Researcher: The nanobody covers a mostly helical surface, with adjoining loops, on a YdaS/YdaT antitoxin from Comamonadaceae.

The target sequence is: MTTATTEDDKASMKDVAIKAIKLLGGPVEAQRKVQAPTYQSVQSWASNGVPPRYCIRVSELTGIRLDELRPNDWDRYWIAPSAAQPKEASNV

The starting nanobody is: QVQLVESGGGLVQAGGSLRLSCAASGYSVDKLAIGWFRQAPGKEREGVAAMTGIVGQPLYADSVKGRFTISRDKGKNTVYLQMDSLKPEDTATYYCAAIEITENSGEYQHWGQGTQVTVSS

What does that surface offer?

Modeller: It has hydrophobic side chains, including target Ile56, Trp74 and Trp78, alongside charged ones such as target Arg57 and Glu60. The binder meets it mainly through its CDR2 and CDR3 loops and part of its framework. All structures and binding effects here are computed predictions, not experimental measurements. Numbering runs sequentially along each chain, without an antibody scheme.

Researcher: Each trial makes swaps in the incumbent, the best binder so far. The first changes asparagine 104 to arginine and glycine 106 to arginine, both in CDR3. Asn104 hydrogen-bonds to the backbone of target Val34 and rests on target Tyr54, while Gly106 grazes target Pro52, Arg53, Tyr77 and Trp78. What happens?

Modeller: The pair is expected to hurt, and no reliable bound arrangement emerges. Two long, positive side chains may be unwelcome near target Arg53.

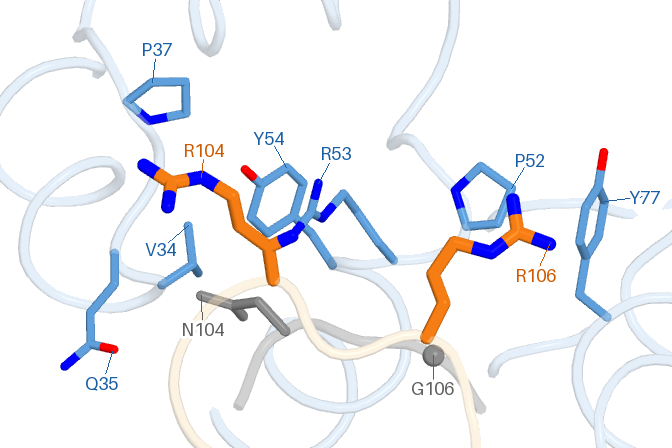
Binder asparagine 104 to arginine and glycine 106 to arginine, with old side chains gray, new ones orange, and target residues including Val34, Arg53 and Tyr54 blue. The close-ups each come from a single predicted structure, whose polar contacts are dashed; only those that persist from model to model count as bonds in the text.

Researcher: What about valine 55 to threonine in CDR2, with glutamate 107 to arginine in CDR3? Val55 lies against target Glu60 and bonds to it through the backbone. Glu107 brushes target Lys87.

Modeller: Predicted affinity is lower. The binder has no dependable placement, so the contacts offer no explanation, and neither swap can be blamed alone.

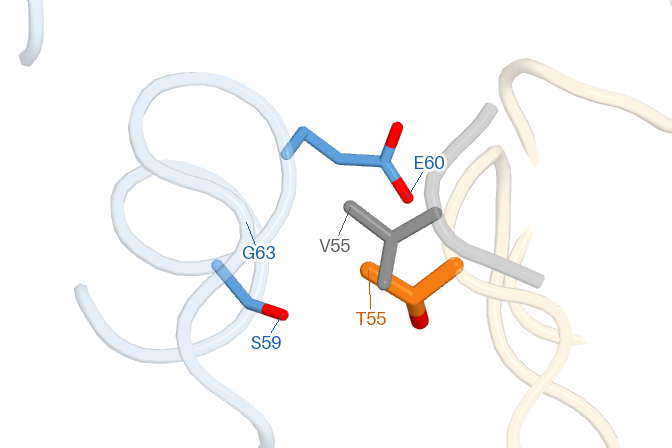
Binder valine 55 to threonine, beside target Ser59, Glu60 and Gly63.

Researcher: And valine 55 to proline, at that same Glu60 contact, with tyrosine 108 to isoleucine? In CDR3, Tyr108 hydrogen-bonds to the backbone of target Trp78 and leans on that residue and target Ala83.

Modeller: This variant is predicted to bind more weakly, with its position uncertain. Proline has no backbone NH to offer a carboxylate, and isoleucine lacks tyrosine's ring and hydroxyl. Either loss could contribute.

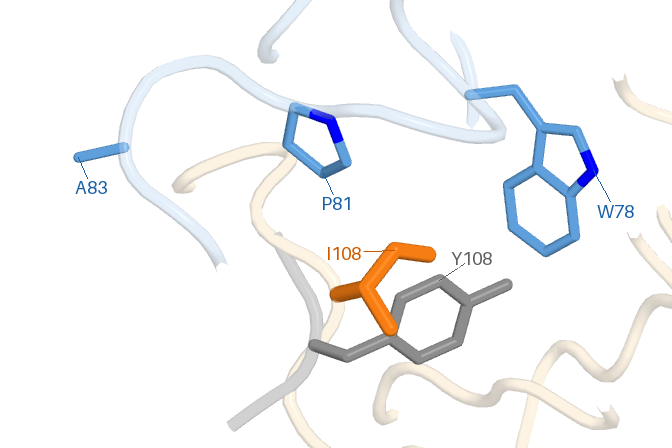
Binder tyrosine 108 to isoleucine, near target Trp78, Pro81 and Ala83.

Researcher: Next come isoleucine 99 to leucine and asparagine 104 to aspartate. Ile99, in CDR3, only skims target Ile56 and Trp78, and Asn104 meets target Val34 and Tyr54.

Modeller: These are expected to hurt, and the complex is poorly defined. Aspartate cannot donate a side-chain hydrogen bond as asparagine does, though leucine's different branching might also matter.

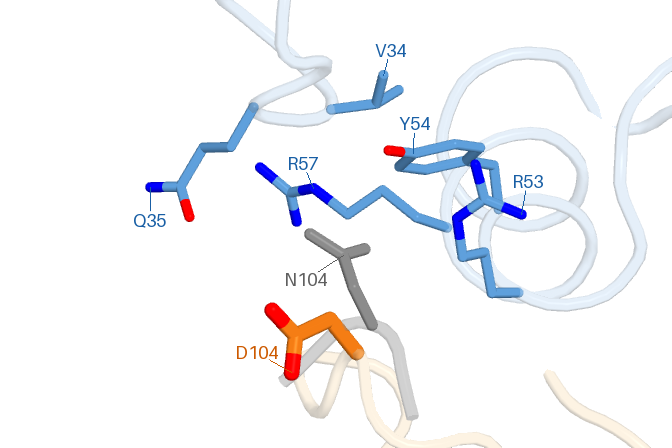
Binder asparagine 104 to aspartate, with target Val34, Tyr54 and Arg57.

Researcher: How does threonine 52 to glutamine fare with asparagine 104 to methionine? Thr52, in CDR2, hydrogen-bonds to target Glu60, and Asn104 to target Val34.

Modeller: Predicted affinity is lower, with no trustworthy new contacts to read. Both replacements are longer and may fit poorly where short polar groups reach their partners.

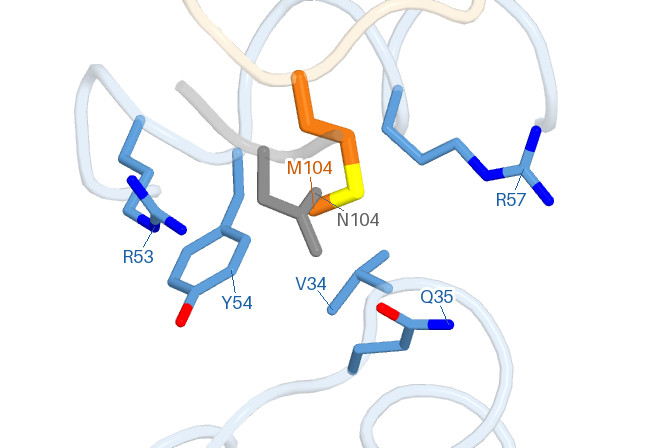
Binder asparagine 104 to methionine, with target Val34, Arg53 and Tyr54.

Researcher: Consider asparagine 104 to tryptophan and glutamate 107 to tyrosine. The old contacts are with target Val34 and Tyr54 and, faintly, Lys87.

Modeller: Predicted binding is about the same, so the incumbent stays. Binder Trp104 lies on target Trp78, and binder Tyr107 on target Ala83, Gln85 and Pro86. New aromatic packing may offset the losses, which include binder Ala33 against target Ile56. The bond to target Val34 seems replaceable.

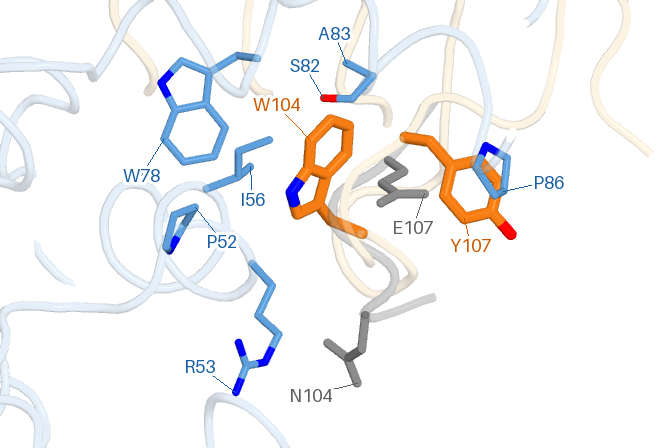
Binder asparagine 104 to tryptophan and glutamate 107 to tyrosine near target Trp78, Ala83 and Pro86, with the old binder laid onto the new pose.

Researcher: What of glycine 53 to alanine with isoleucine 101 to valine? The backbone of Gly53, in CDR2, bonds to target Glu60. Ile101, in CDR3, touches target Ile56, Arg57 and Glu60, and its backbone bonds to that arginine.

Modeller: The variant is predicted to bind more weakly and finds no convincing pose. An added methyl might crowd the loop around target Glu60, but the trial does not separate the two swaps.

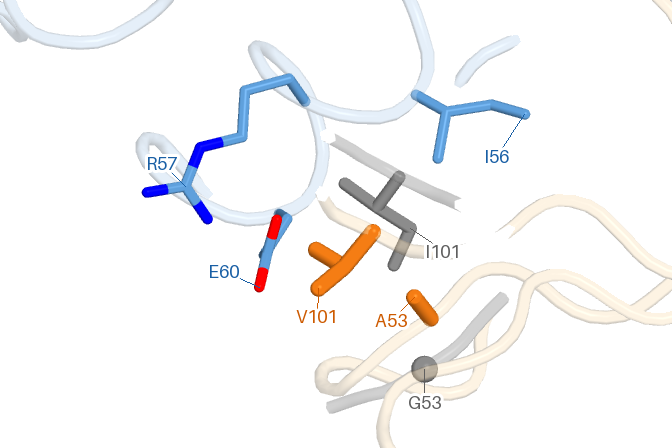
Binder isoleucine 101 to valine and glycine 53 to alanine, around target Ile56, Arg57 and Glu60.

Researcher: Within CDR2, take threonine 52 to asparagine and leucine 59 to tyrosine. Thr52 bonds to target Glu60, and Leu59 sits against target Trp74.

Modeller: Together they are expected to hurt, leaving the binding geometry unresolved. Asparagine may misplace the hydrogen-bond donor, or tyrosine may be too bulky for the leucine's site.

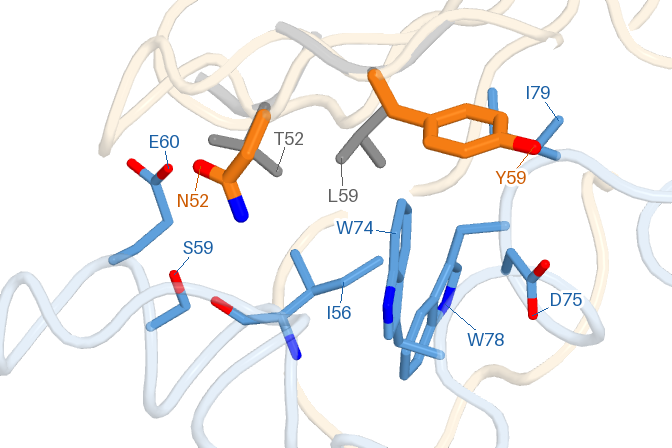
Binder leucine 59 to tyrosine and threonine 52 to asparagine near target Glu60 and Trp74, with the variant laid onto the earlier design's pose.

Researcher: And lysine 31 to asparagine with glycine 106 to proline? Lys31, in CDR1, has no lasting target contact, and Gly106 has only glancing ones around target Arg53.

Modeller: Predicted affinity is essentially unchanged, and neither swap is kept. Binder Pro106 settles against target Arg53 and framework Arg45 reaches target Gln85, but some contacts with target Glu60 and Ala84 disappear. The gains and losses may cancel.

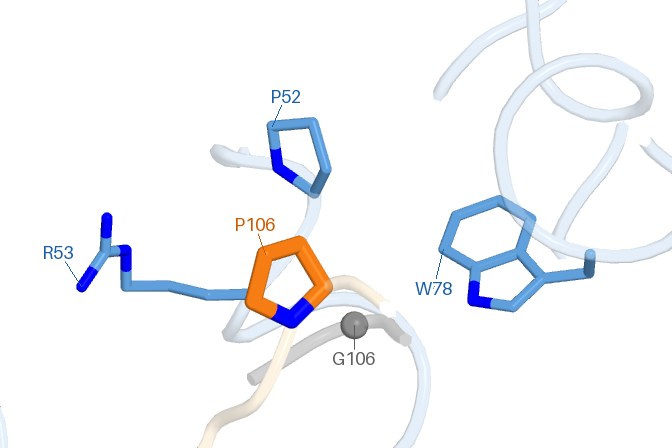
Binder glycine 106 to proline, beside target Pro52, Arg53 and Trp78.

Researcher: Then isoleucine 54 to methionine and glutamate 103 to leucine? Ile54 bonds to target Glu60 through its backbone, and Glu103 hardly reaches target Arg57.

Modeller: No real change in binding is predicted, so the incumbent stands. Binder Met54 keeps the backbone bond, and binder Leu103 finds no steady partner. A contact made by the main chain can plausibly survive a change of side chain.

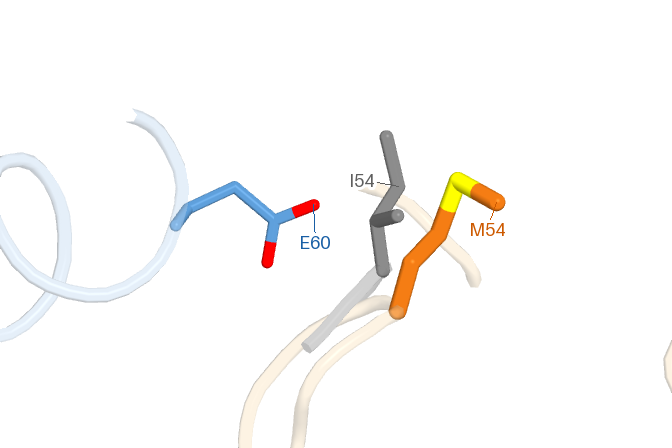
Binder isoleucine 54 to methionine, next to target Glu60.

Researcher: What follows from leucine 59 to serine and tyrosine 108 to valine? The old residues cover target Trp74, Trp78 and Ala83.

Modeller: Predicted affinity stays about level, and the swaps are not carried forward. The binder shifts. Its Ser59 hydrogen-bonds to target Asp67 and the backbone of target Leu66 and Asp67, still touching Trp74, while its Val108 makes no stable contact. Framework Gly47 trades target Ile79 for Asp75. The rearrangement may compensate for losing the tyrosine.

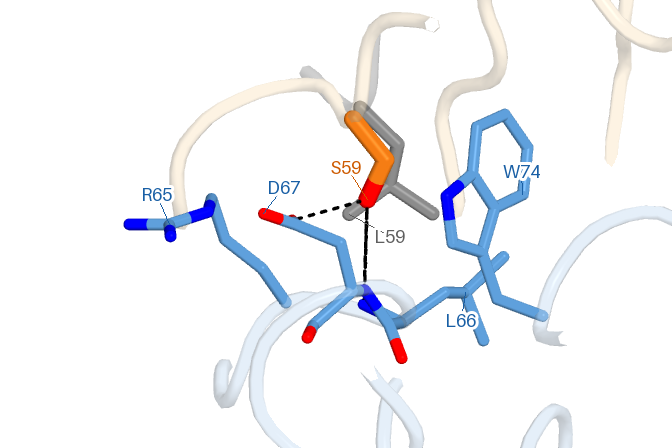
Binder leucine 59 to serine near target Leu66, Asp67 and Trp74, with the old binder laid onto the new pose.

Researcher: How about valine 55 to glutamate and isoleucine 101 to alanine? Both old residues touch target Glu60, and Ile101 also covers target Ile56 and Arg57.

Modeller: This design is predicted to bind more weakly and cannot be placed with confidence. The new glutamate probably repels target Glu60, while alanine may leave target Ile56 poorly covered.

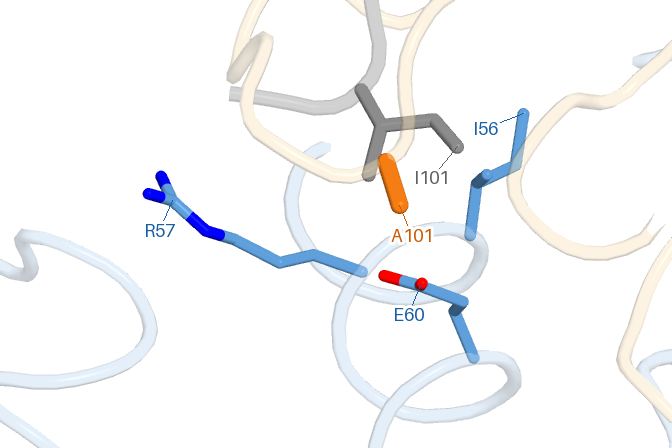
Binder isoleucine 101 to alanine, facing target Ile56, Arg57 and Glu60.

Researcher: Now glutamine 57 to glutamate and leucine 59 to aspartate. In CDR2, Gln57 rests on target Arg65, and Leu59 on target Trp74.

Modeller: Predicted affinity is lower, without a settled pose. Glutamate might suit an arginine neighbor, but aspartate would bring charge beside target Trp74 and the acidic Asp67, which could outweigh any benefit.

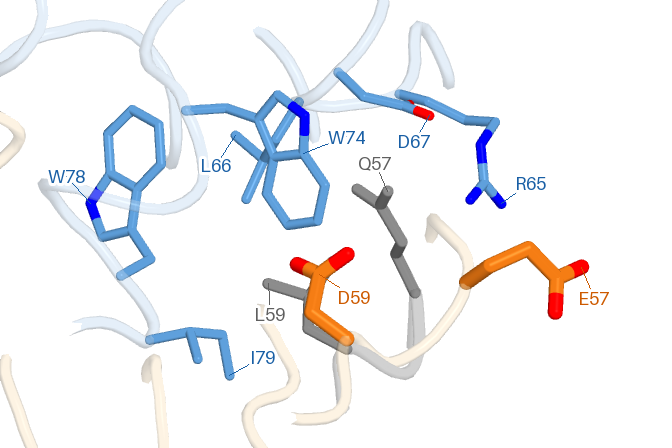
Binder leucine 59 to aspartate and glutamine 57 to glutamate near target Arg65, Asp67 and Trp74, with the variant laid onto the earlier design's pose.

Researcher: What about glycine 106 to threonine with glutamate 107 to arginine? Gly106 lightly touches the patch around target Pro52 and Tyr77, as Glu107 does target Lys87.

Modeller: The pair is expected to help, and this becomes the incumbent. Binder Thr106 now rests against target Pro52 and Tyr77, and binder Arg107 against target Lys87. Binder Tyr108 gains a backbone bond with target Ala83, while binder Gly53 loses its bond to target Glu60. Closer packing is the likely benefit, since arginine and lysine carry like charges. Arg107 also appears in an earlier losing pair, so its context seems to matter.

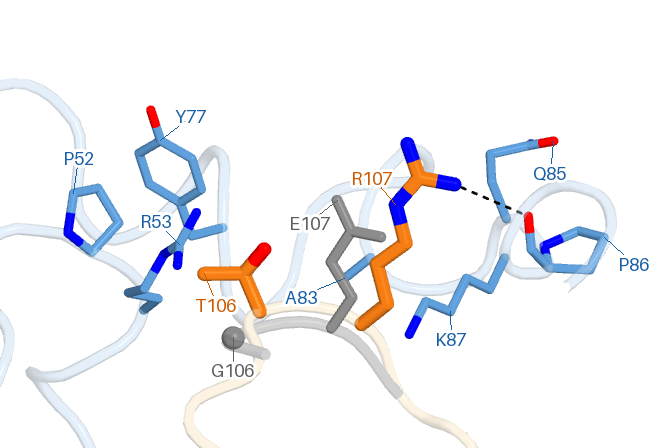
Binder glycine 106 to threonine and glutamate 107 to arginine, with target Pro52, Tyr77 and Lys87.

Researcher: On that design come alanine 33 to phenylalanine and threonine 102 to glutamate. Ala33, in CDR1, touches target Ile56. Thr102, in CDR3, lies against target Arg57 and bonds to it through the backbone.

Modeller: The result is predicted to bind more tightly, and both swaps are kept. Binder Phe33 spans target Ile56, Leu66 and Trp78, and binder Glu102 preserves the threonine's contacts. Bonds from binder Thr52 and Val55 to target Glu60 firm up, while the backbone bond to target Ala83 goes. The ring probably fills hydrophobic space that alanine leaves open, though glutamate beside target Arg57 may contribute too.

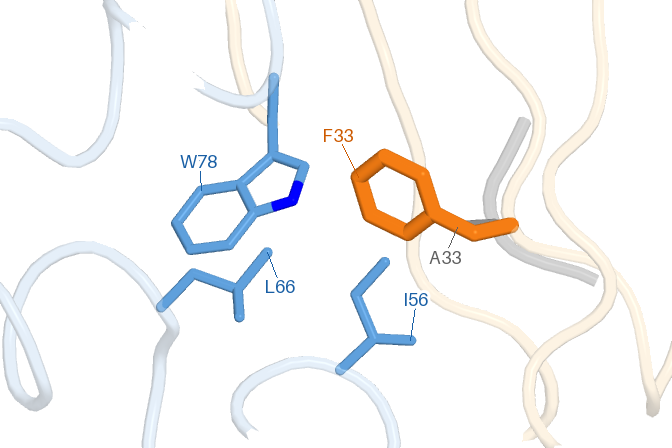
Binder alanine 33 to phenylalanine, among target Ile56, Leu66 and Trp78.

Researcher: And glutamate 103 to serine with serine 105 to glutamate, in CDR3? Glu103 now has no consistent contact, and Ser105 grazes target Arg53 and Ile56.

Modeller: They are expected to hurt, so the incumbent holds. Binder Ser103 only brushes target Arg57, and binder Glu105 forms no lasting salt bridge. Binder Thr106 gains target Arg53 but loses Tyr77, and framework Phe37 loses target Ala83. The swaps may disturb how the loop sits.

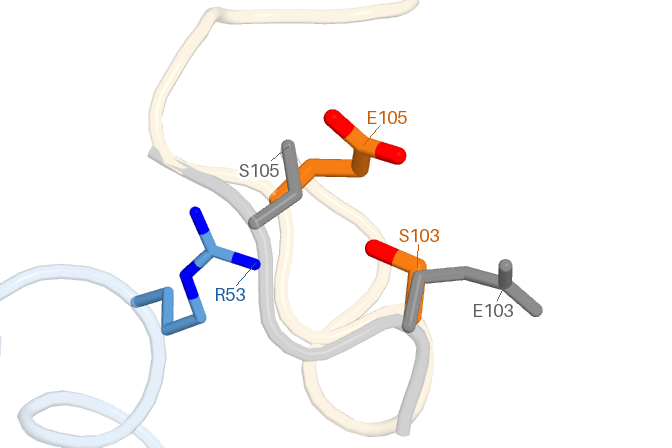
Binder serine 105 to glutamate and glutamate 103 to serine, near target Arg53.

Researcher: What about valine 55 to threonine with isoleucine 101 to valine? Val55 touches target Glu60 and Gly63, with its backbone bond to the former. Ile101 covers target Ile56, Arg57 and Glu60.

Modeller: Predicted affinity is higher, and both swaps join the incumbent. Binder Thr55 keeps the backbone bond and adds a side-chain bond to target Glu60, while binder Val101 still covers target Ile56 and Arg57. Binder Asn104 gains a bond to target Arg57, and binder Thr52 loses its bond to target Glu60. Threonine plausibly suits the carboxylate by offering a hydroxyl in valine's shape. Yet each swap belongs to an earlier losing pair, so a pair's outcome need not apply to its members.

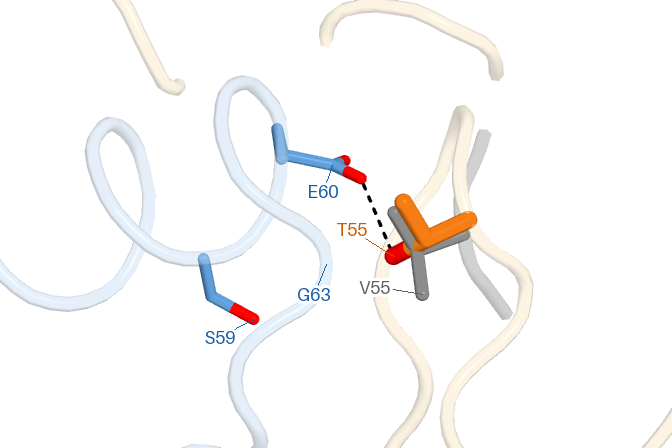
Binder valine 55 to threonine, with target Ser59, Glu60 and Gly63.

Researcher: Which design comes out best overall?

Modeller: This incumbent, carrying Phe33, Thr55, Val101, Glu102, Thr106 and Arg107. It is predicted to bind far more tightly than the start, with a confidently modelled interface.

Its sequence is: QVQLVESGGGLVQAGGSLRLSCAASGYSVDKLFIGWFRQAPGKEREGVAAMTGITGQPLYADSVKGRFTISRDKGKNTVYLQMDSLKPEDTATYYCAAIEVEENSTRYQHWGQGTQVTVSS

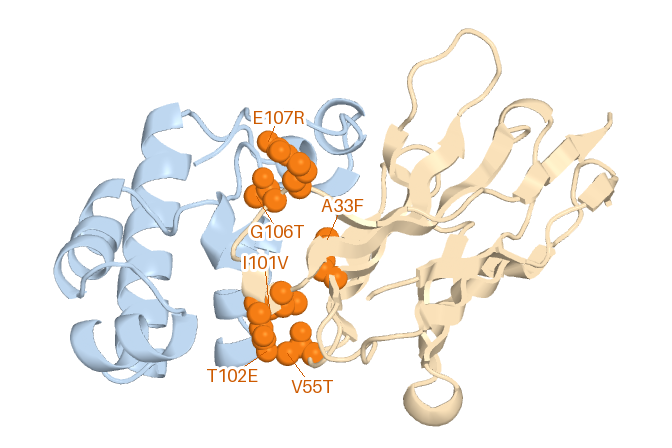
The whole final complex, with the target pale blue, the binder pale orange and the side chains that differ from the start as orange spheres.

Researcher: So what does this target want from a binder?

Modeller: The predictions favor hydrogen-bond donors around target Glu60, supplied by the binder's backbone at 53 to 55 and a hydroxyl at 55. They favor hydrophobic cover for target Ile56, Leu66, Trp74 and Trp78, from an aromatic ring at binder position 33, leucine at 59, a branched side chain at 101 and tyrosine at 108. Binder Glu102 and Asn104 engage target Arg57, and a compact threonine at 106 fits target Pro52 and Tyr77. The framework takes part too, with Gly47 bonded to the backbone of target Ile79, and Phe37 and Trp111 against target Ala84.

The predictions disfavor designs with proline or glutamate at binder position 55, amide side chains at 52, alanine at 53 or 101, tyrosine or aspartate at 59, glutamate at 105, or arginines at both 104 and 106. Because every swap comes paired with another, each of these preferences remains an inference.